Scientist: The target is the CRISPR-associated endoribonuclease Cas2 from Hyphomicrobiales.

Target sequence: MAREHLFVFCYDVASAKARRRMAELLESTGTRVQQSVFEVRTTAARAQALLRRLGQERHVGDSVRMYCLTEEGRARSAASGGAPIPERSEFWLL

Starting minibinder sequence: MIGKAFLFGMSLKEKIEEVRNNIRELERDVERYKKEGSEEAREEIRNLRDALRFFRNMLRSLEAQA

Predicted complex (target, then binder):
């Protein structure tokens, strides 16, 4: 079995249509943590395929980035303000 | 493009095995999408095959070191 990693995908794209399509692709595989930032736990192979698929939505000047976090890197990461926006509000209802 | 960083800390033998595992996973994904037959599935197969080419090239490079 291929090892899973935590990947951070982020995009900076001008077209609202492209942003929506990228968000739709990323929501099916991961968790939105900022407006244009997603965390995706998957294998390197699937992350690479996802990056190429997102790249098809790019126009000139757009960018999509993917960062692979080691467990140590994740443990040293921090945030200030706000919690990630949950994809569902199921947890908050309980 | 993902670099070789996901292999950090592995021996050469472990790197080869991990890349082979990723290739097998992509191959399984291609076969799954072939069964769907939709336009979206065809796009995904193209992206998976591009990723396969990338990992197969990486495997060949690692095996040359062995």
């Amino acid at each position: 079995m291929a090892r899973e990693h935590l990947f951070v995908f982020c995009y900076d794209v001008a077209s609202a249509k492209a942003r929506r399509r990228m968000a739709e692709l990323l929501e099916s595989t991961g968790t939105r943590v900022q407006q244009s930032v997603f965390e995706v736990r998957t294998t390197a192979a699937r992350a690479q395929a996802l990056l190429r698929r997102l790249g098809q939505e790019r126009h000139v000047g757009d960018s999509v980035r993917m960062y692979c976090l080691t467990e140590e890197g994740r443990a040293r990461s921090a945030a200030s303000g706000g919690a990630p926006i949950p994809e569902r509000s199921e947890f908050w209802l309980l | 493009m993902i670099g070789k960083a996901f292999l950090f800390g592995m021996s050469l033998k472990e790197k080869i095995e991990e890349v082979r595992n990723n290739i097998r996973e992509l191959e399984r994904d291609v076969e799954r999408y072939k069964k769907e037959g939709s336009e979206e599935a065809r796009e995904e197969i193209r992206n998976l095959r591009d990723a396969l080419r990338f990992f197969r090239n990486m495997l060949r490079s690692l095996e040359a070191q062995a």

Colleague: All structures and binding outcomes here are computed predictions, not measurements.

Scientist: The first step changes the binder's E to Q at position 18 and A to L at position 51. Gain, loss or no change?

Colleague: A large predicted loss. In the starting design, E18 in the first helix rests against target A2 and R3 and hydrogen-bonds to the R3 backbone. A51, in the second helix, fits against target Q48 and A49. The variant has no reliable placement on the target. Leucine may crowd a tight spot, but either change could be responsible.

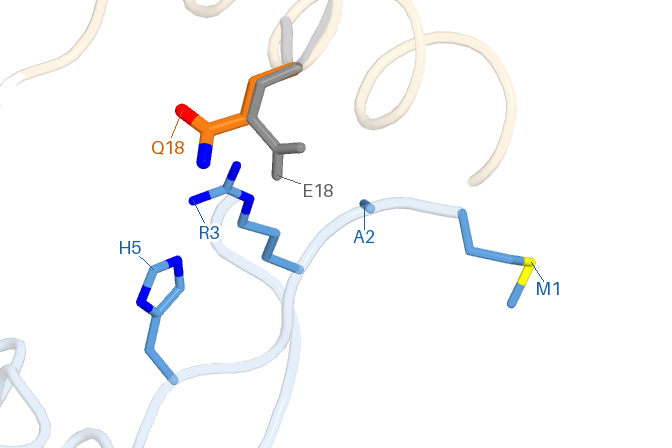
E to Q at position 18, overlaid on the earlier pose, with the old side chain gray, the new one orange and target M1, A2, R3 and H5 blue. Dashes in these pictures mark polar contacts in a single prediction; a bond that most other predictions lack is treated as absent in the text.

Scientist: Do E to K at position 25 and N to F at position 47 make this a weaker binder?

Colleague: Yes, it is predicted to be far weaker. Binder E25 hydrogen-bonds to target T43 and forms a salt bridge with R46, while binder N47 hydrogen-bonds to target Q56. Lysine might repel that arginine and phenylalanine might be too bulky, but no dependable complex emerges to show either effect.

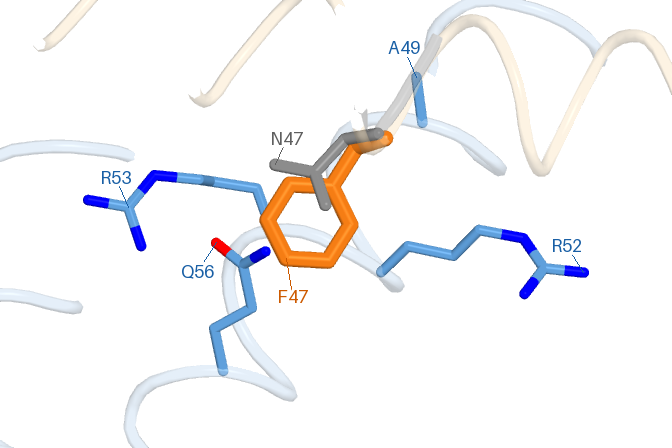
N to F at position 47, overlaid on the earlier pose beside target A49, R52, R53 and Q56.

Scientist: True or false: with L to I at position 48, the variant binds about as well as the starting design.

Colleague: False; it is predicted to bind better, and it becomes the working design. Both side chains only graze target A49 from the second helix, so the contacts don't explain the gain.

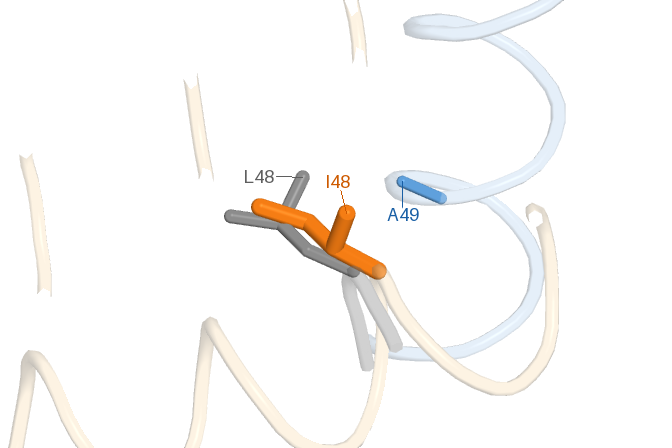
L to I at position 48, beside target A49.

Scientist: Is binding up, down or flat after F to M at position 6?

Colleague: Sharply down, in the prediction. F6 sits in the binder's N-terminal loop and lies against target H5 and A44. With methionine, the binder cannot be placed with confidence. As this is the only change, it suggests that a flexible hydrophobic chain cannot replace the flat, rigid ring.

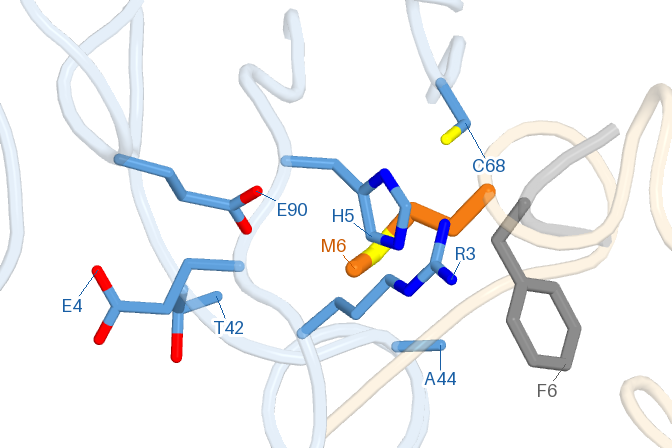
F to M at position 6, overlaid on the earlier pose near target residues including H5 and A44.

Scientist: Suppose the binder takes N to F at position 21, E to W at position 25 and D to L at position 29. What happens to binding?

Colleague: It is expected to weaken greatly. Along the first helix, N21 touches target M1 and A2, E25 hydrogen-bonds to target T43, and both E25 and D29 pair with target R46. The variant finds no convincing fit. Removing both acids while adding large rings probably suits this polar patch poorly, though the effects cannot be separated.

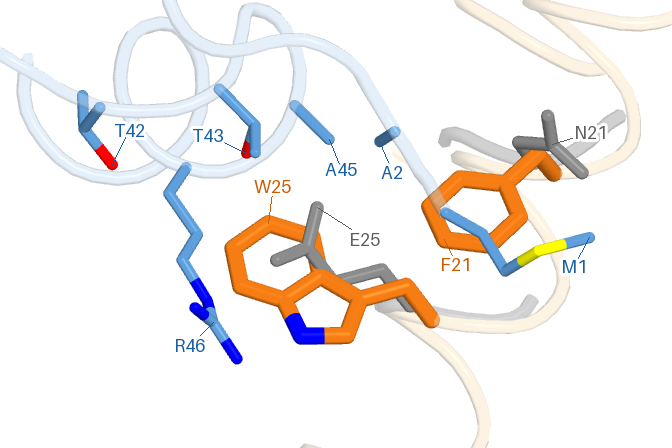
E to W at position 25 and N to F at position 21, overlaid on the earlier pose near target M1, A2, T43 and R46.

Scientist: Do F to Q at position 6, E to S at position 18 and E to D at position 44 compromise recognition?

Colleague: Yes, predicted recognition suffers badly, leaving the new contacts uncertain. The binder gives up the ring against target H5 and A44 and the glutamate that reaches the target's R3 backbone. Binder E44 only brushes target R53, so the other two changes seem likelier causes.

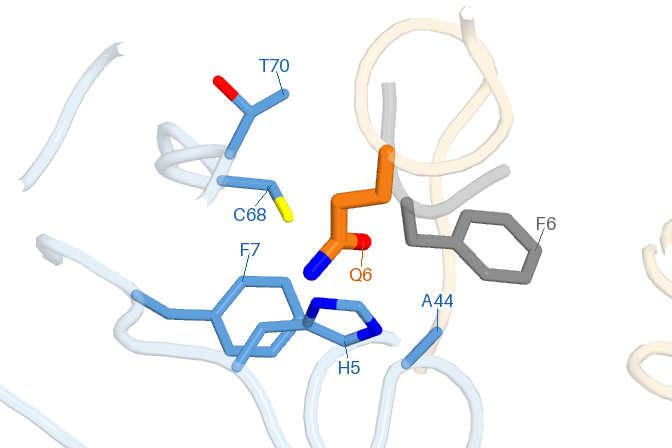
F to Q at position 6, overlaid on the earlier pose near target H5, F7 and A44.

Scientist: Gain, loss or no change from F to N at position 55?

Colleague: A large computed loss. From the second helix, F55 covers target A44, A45 and Q48, whereas the asparagine variant has no trustworthy bound arrangement. The two alanines offer a nonpolar surface that a small, polar amide probably cannot cover well.

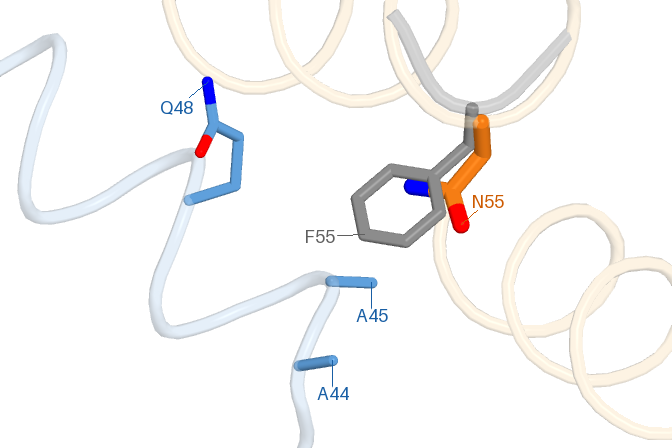
F to N at position 55, overlaid on the earlier pose beside target A44, A45 and Q48.

Scientist: I wonder whether E to V at position 25 and N to I at position 47 make the binder weaker.

Colleague: Not weaker; the prediction is stronger, in fact, and both join I48 in the working design. V25 gives up the hydrogen bond to target T43 and the salt bridge with R46 but still leans on that arginine. Binder N47 touches target R52 and R53 and hydrogen-bonds to Q56, whereas I47 lies against target A49, R53 and Q56. Elsewhere, binder N22 gains a hydrogen bond to the target's A44 backbone, and binder A51 eases away from target Q48. Compact hydrophobic groups may suit the carbon stems of these long target side chains, but the gain belongs to the pair.

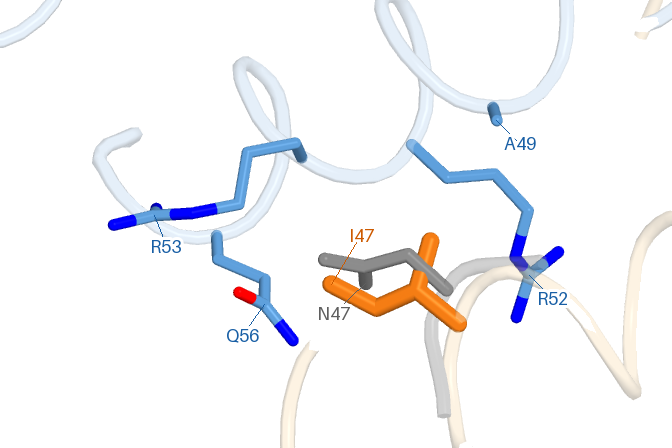
N to I at position 47, with target A49, R52, R53 and Q56.

Scientist: True or false: I to L at position 2, F to N at position 6 and A to G at position 51 leave binding about equal to the working design's.

Colleague: False; modelled binding is far worse, with no settled placement. Binder I2 nestles among target F7, A44, Q48 and M66, and its backbone hydrogen-bonds to Q48. Leucine alters that shape, asparagine removes the ring beside target H5, and glycine may loosen the helix where A51 skims target Q48. Any of these could contribute.

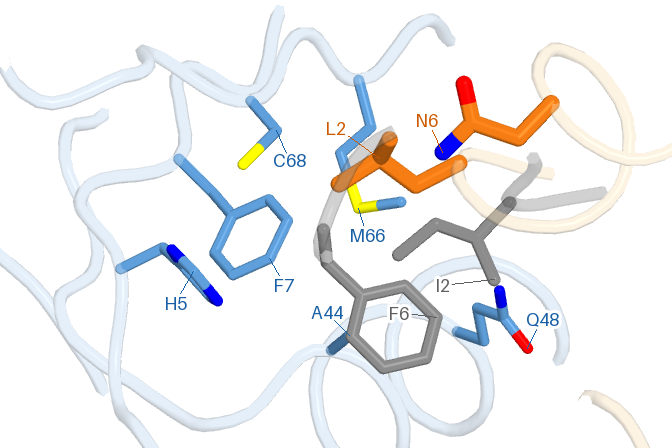
I to L at position 2 and F to N at position 6, near target H5, F7, A44, Q48 and M66.

Scientist: Up, down or flat after R to Q at position 32 and F to W at position 55?

Colleague: Predicted binding is far down. Binder R32 sits near the similarly charged target R46, so neutralizing it looks harmless. Tryptophan, however, may be too large for the space F55 fills against target A44, A45 and Q48. That remains an inference, with two changes and no reliable complex.

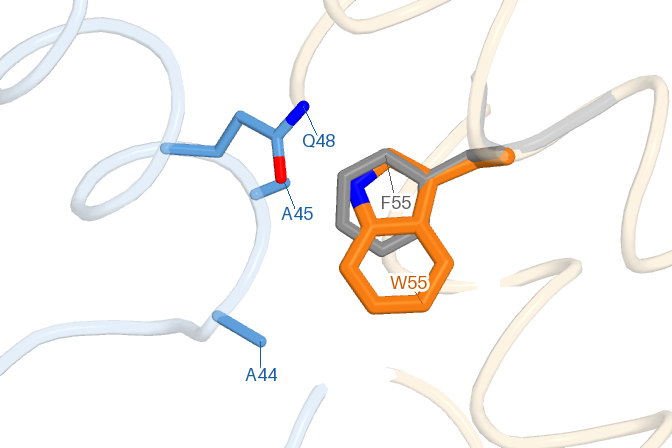
F to W at position 55, overlaid on the earlier pose beside target A44, A45 and Q48.

Scientist: Suppose Y to L at position 33, E to N at position 44 and D to E at position 50 come in together. How does binding respond?

Colleague: It is expected to improve, and the working design takes all three. Position 33 has no lasting target contact either way. N44 loses the salt bridge E44 makes with target R53, while E50, like D50, rests against target R52 and pairs with its charge. Binder L26 now meets target R46, binder R32 no longer sits close to it, and binder F6 loses touch with target H5. The longer glutamate may reach R52 more comfortably, but its contribution isn't isolated.

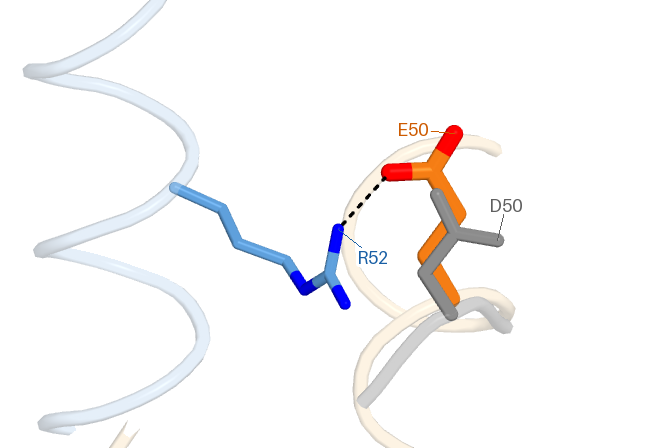
D to E at position 50, beside target R52.

Scientist: Do M to H at position 1 and A to Q at position 51 compromise recognition?

Colleague: Yes, severely, according to the prediction. The binder's M1 lies on target Q48 and R52, and its A51 sits against target A49. The variant's contacts cannot be assigned reliably. Glutamine may not fit where alanine does, although histidine could also be at fault.

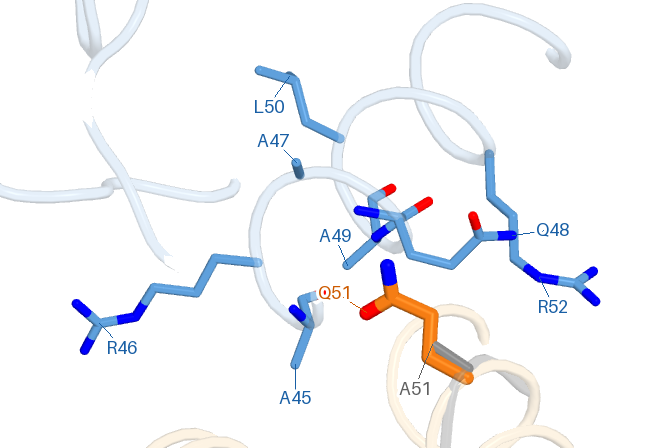
A to Q at position 51, overlaid on the earlier pose near target Q48, A49 and R52.

Scientist: Gain, loss or no change from M to N at position 1 and R to E at position 32?

Colleague: A predicted gain, and both are carried forward. N1 hydrogen-bonds to target Q48 and R52, where methionine simply rests against them. Position 32 has no persistent contact before or after, though a negative charge may suit this arginine-rich face from a distance. Binder L26 loses its contact with target R46. The new hydrogen bonds are a plausible cause, but either change may help.

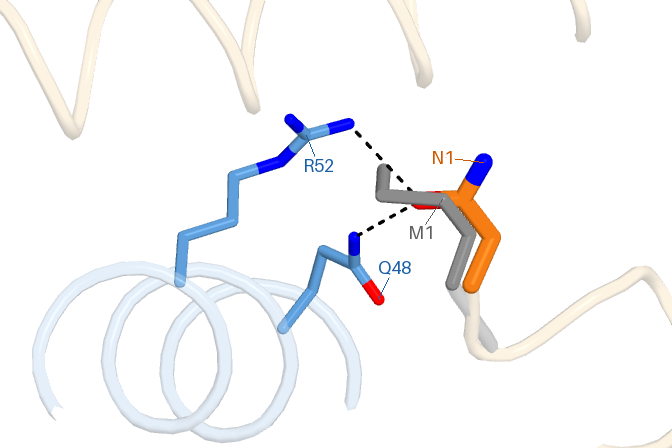
M to N at position 1, with target Q48 and R52.

Scientist: Can you tell me whether I to E at position 2 and E to L at position 43 make a weaker binder?

Colleague: Yes, much weaker, as modelled. Neither new residue holds a contact, so the fit of I2 against target F7, A44, Q48 and M66 disappears, as does the hydrogen bond from E43 to target Q56. Binder N1 also loses its hydrogen bonds, and E50 no longer rests on target R52. A charge in that largely nonpolar site may dislodge the loop, though the change at position 43 may matter too.

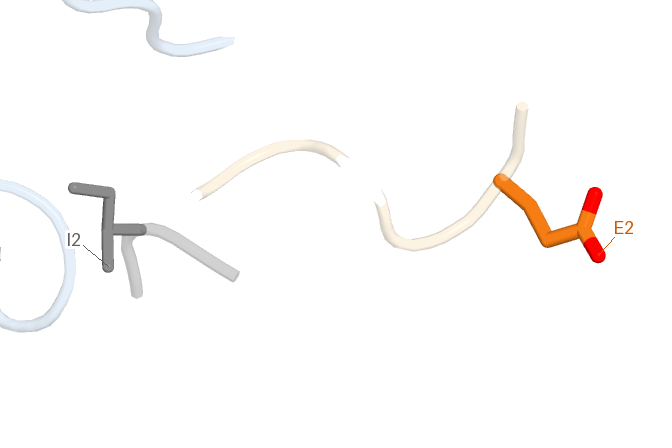
I to E at position 2, with the old binder overlaid on the new pose and no target residue near enough to draw.

Scientist: True or false: the variant with I to R at position 47 and the working design bind about equally.

Colleague: False; the variant is predicted to bind far worse. I47 now sits against target R52, R53 and Q56, and with arginine no credible complex forms. A long, positive side chain beside two target arginines probably brings repulsion and crowding.

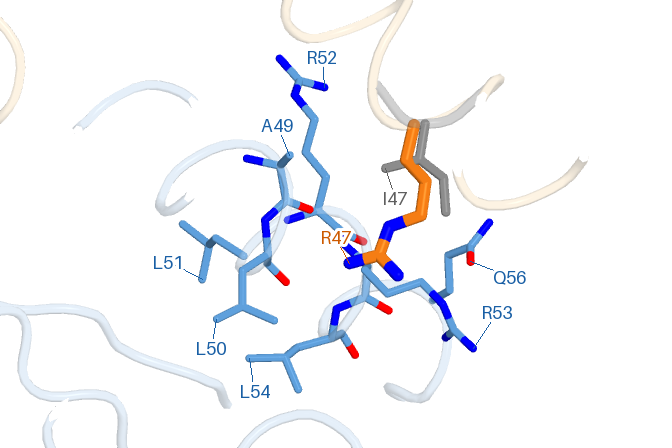
I to R at position 47, overlaid on the earlier pose near target R52, R53 and Q56.

Scientist: And after D to Q at position 29 with I to D at position 47: up, down or flat?

Colleague: Computed binding is steeply down, with no clear placement. Glutamine cannot keep the salt bridge from binder D29 to target R46. Aspartate complements the charge of target R52 and R53 but lacks isoleucine's nonpolar surface. Either loss could explain the result.

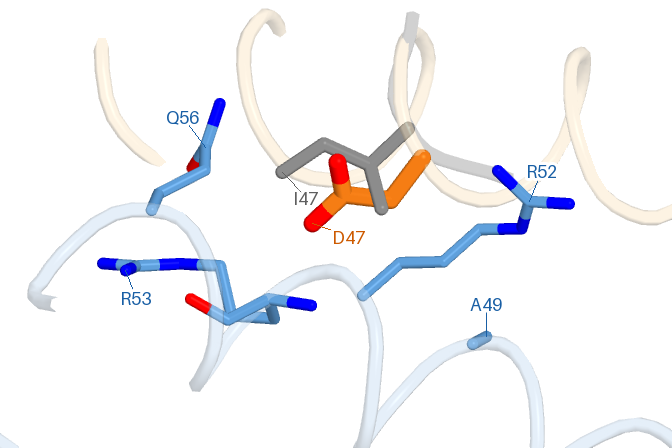
I to D at position 47, overlaid on the earlier pose beside target A49, R52, R53 and Q56.

Scientist: Which design comes out best overall?

Colleague: The one carrying N1, V25, E32, L33, N44, I47, I48 and E50. It is predicted to bind far better than the start, with a confidently modelled interface.

Final sequence: NIGKAFLFGMSLKEKIEEVRNNIRVLERDVEELKKEGSEEARENIRIIREALRFFRNMLRSLEAQA

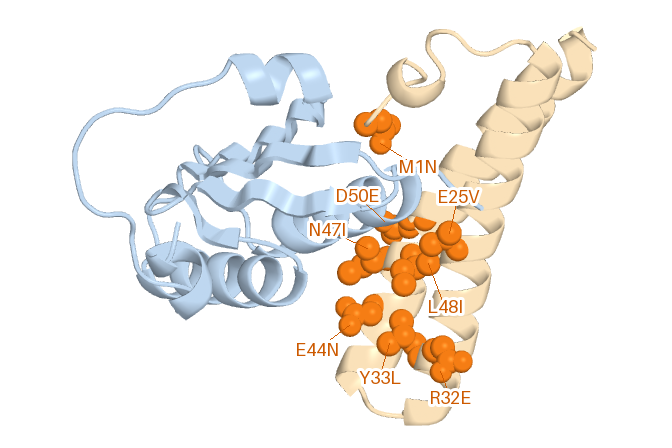
The whole final complex, with the target pale blue, the binder pale orange and side chains that differ from the start as orange spheres.

Scientist: What does this target want from a binder?

Colleague: The predictions favor well-fitted nonpolar groups: isoleucine at position 2 against target F7 and M66, phenylalanines at 6 and 55 around target A44, and isoleucine at 47 along target R52, R53 and Q56. Single changes support those choices at 6, 47 and 55, as well as isoleucine at 48. Support for I2, a compact V25 and a small A51 comes from contacts and combined changes.

Around these, the favored design places polar partners. Binder E18 and N21 hydrogen-bond to the target's N-terminal backbone, and N22 to the backbone of target A44 and A45. Acids at 29 and 50 pair with target R46 and R52, while N1 reaches target Q48 and R52, and E43 reaches target Q56.

The predictions argue against giving up either phenylalanine or putting arginine at 47. Less certainly, they disfavor charge at 2, larger residues at 51, and bulky or positive groups facing target R46.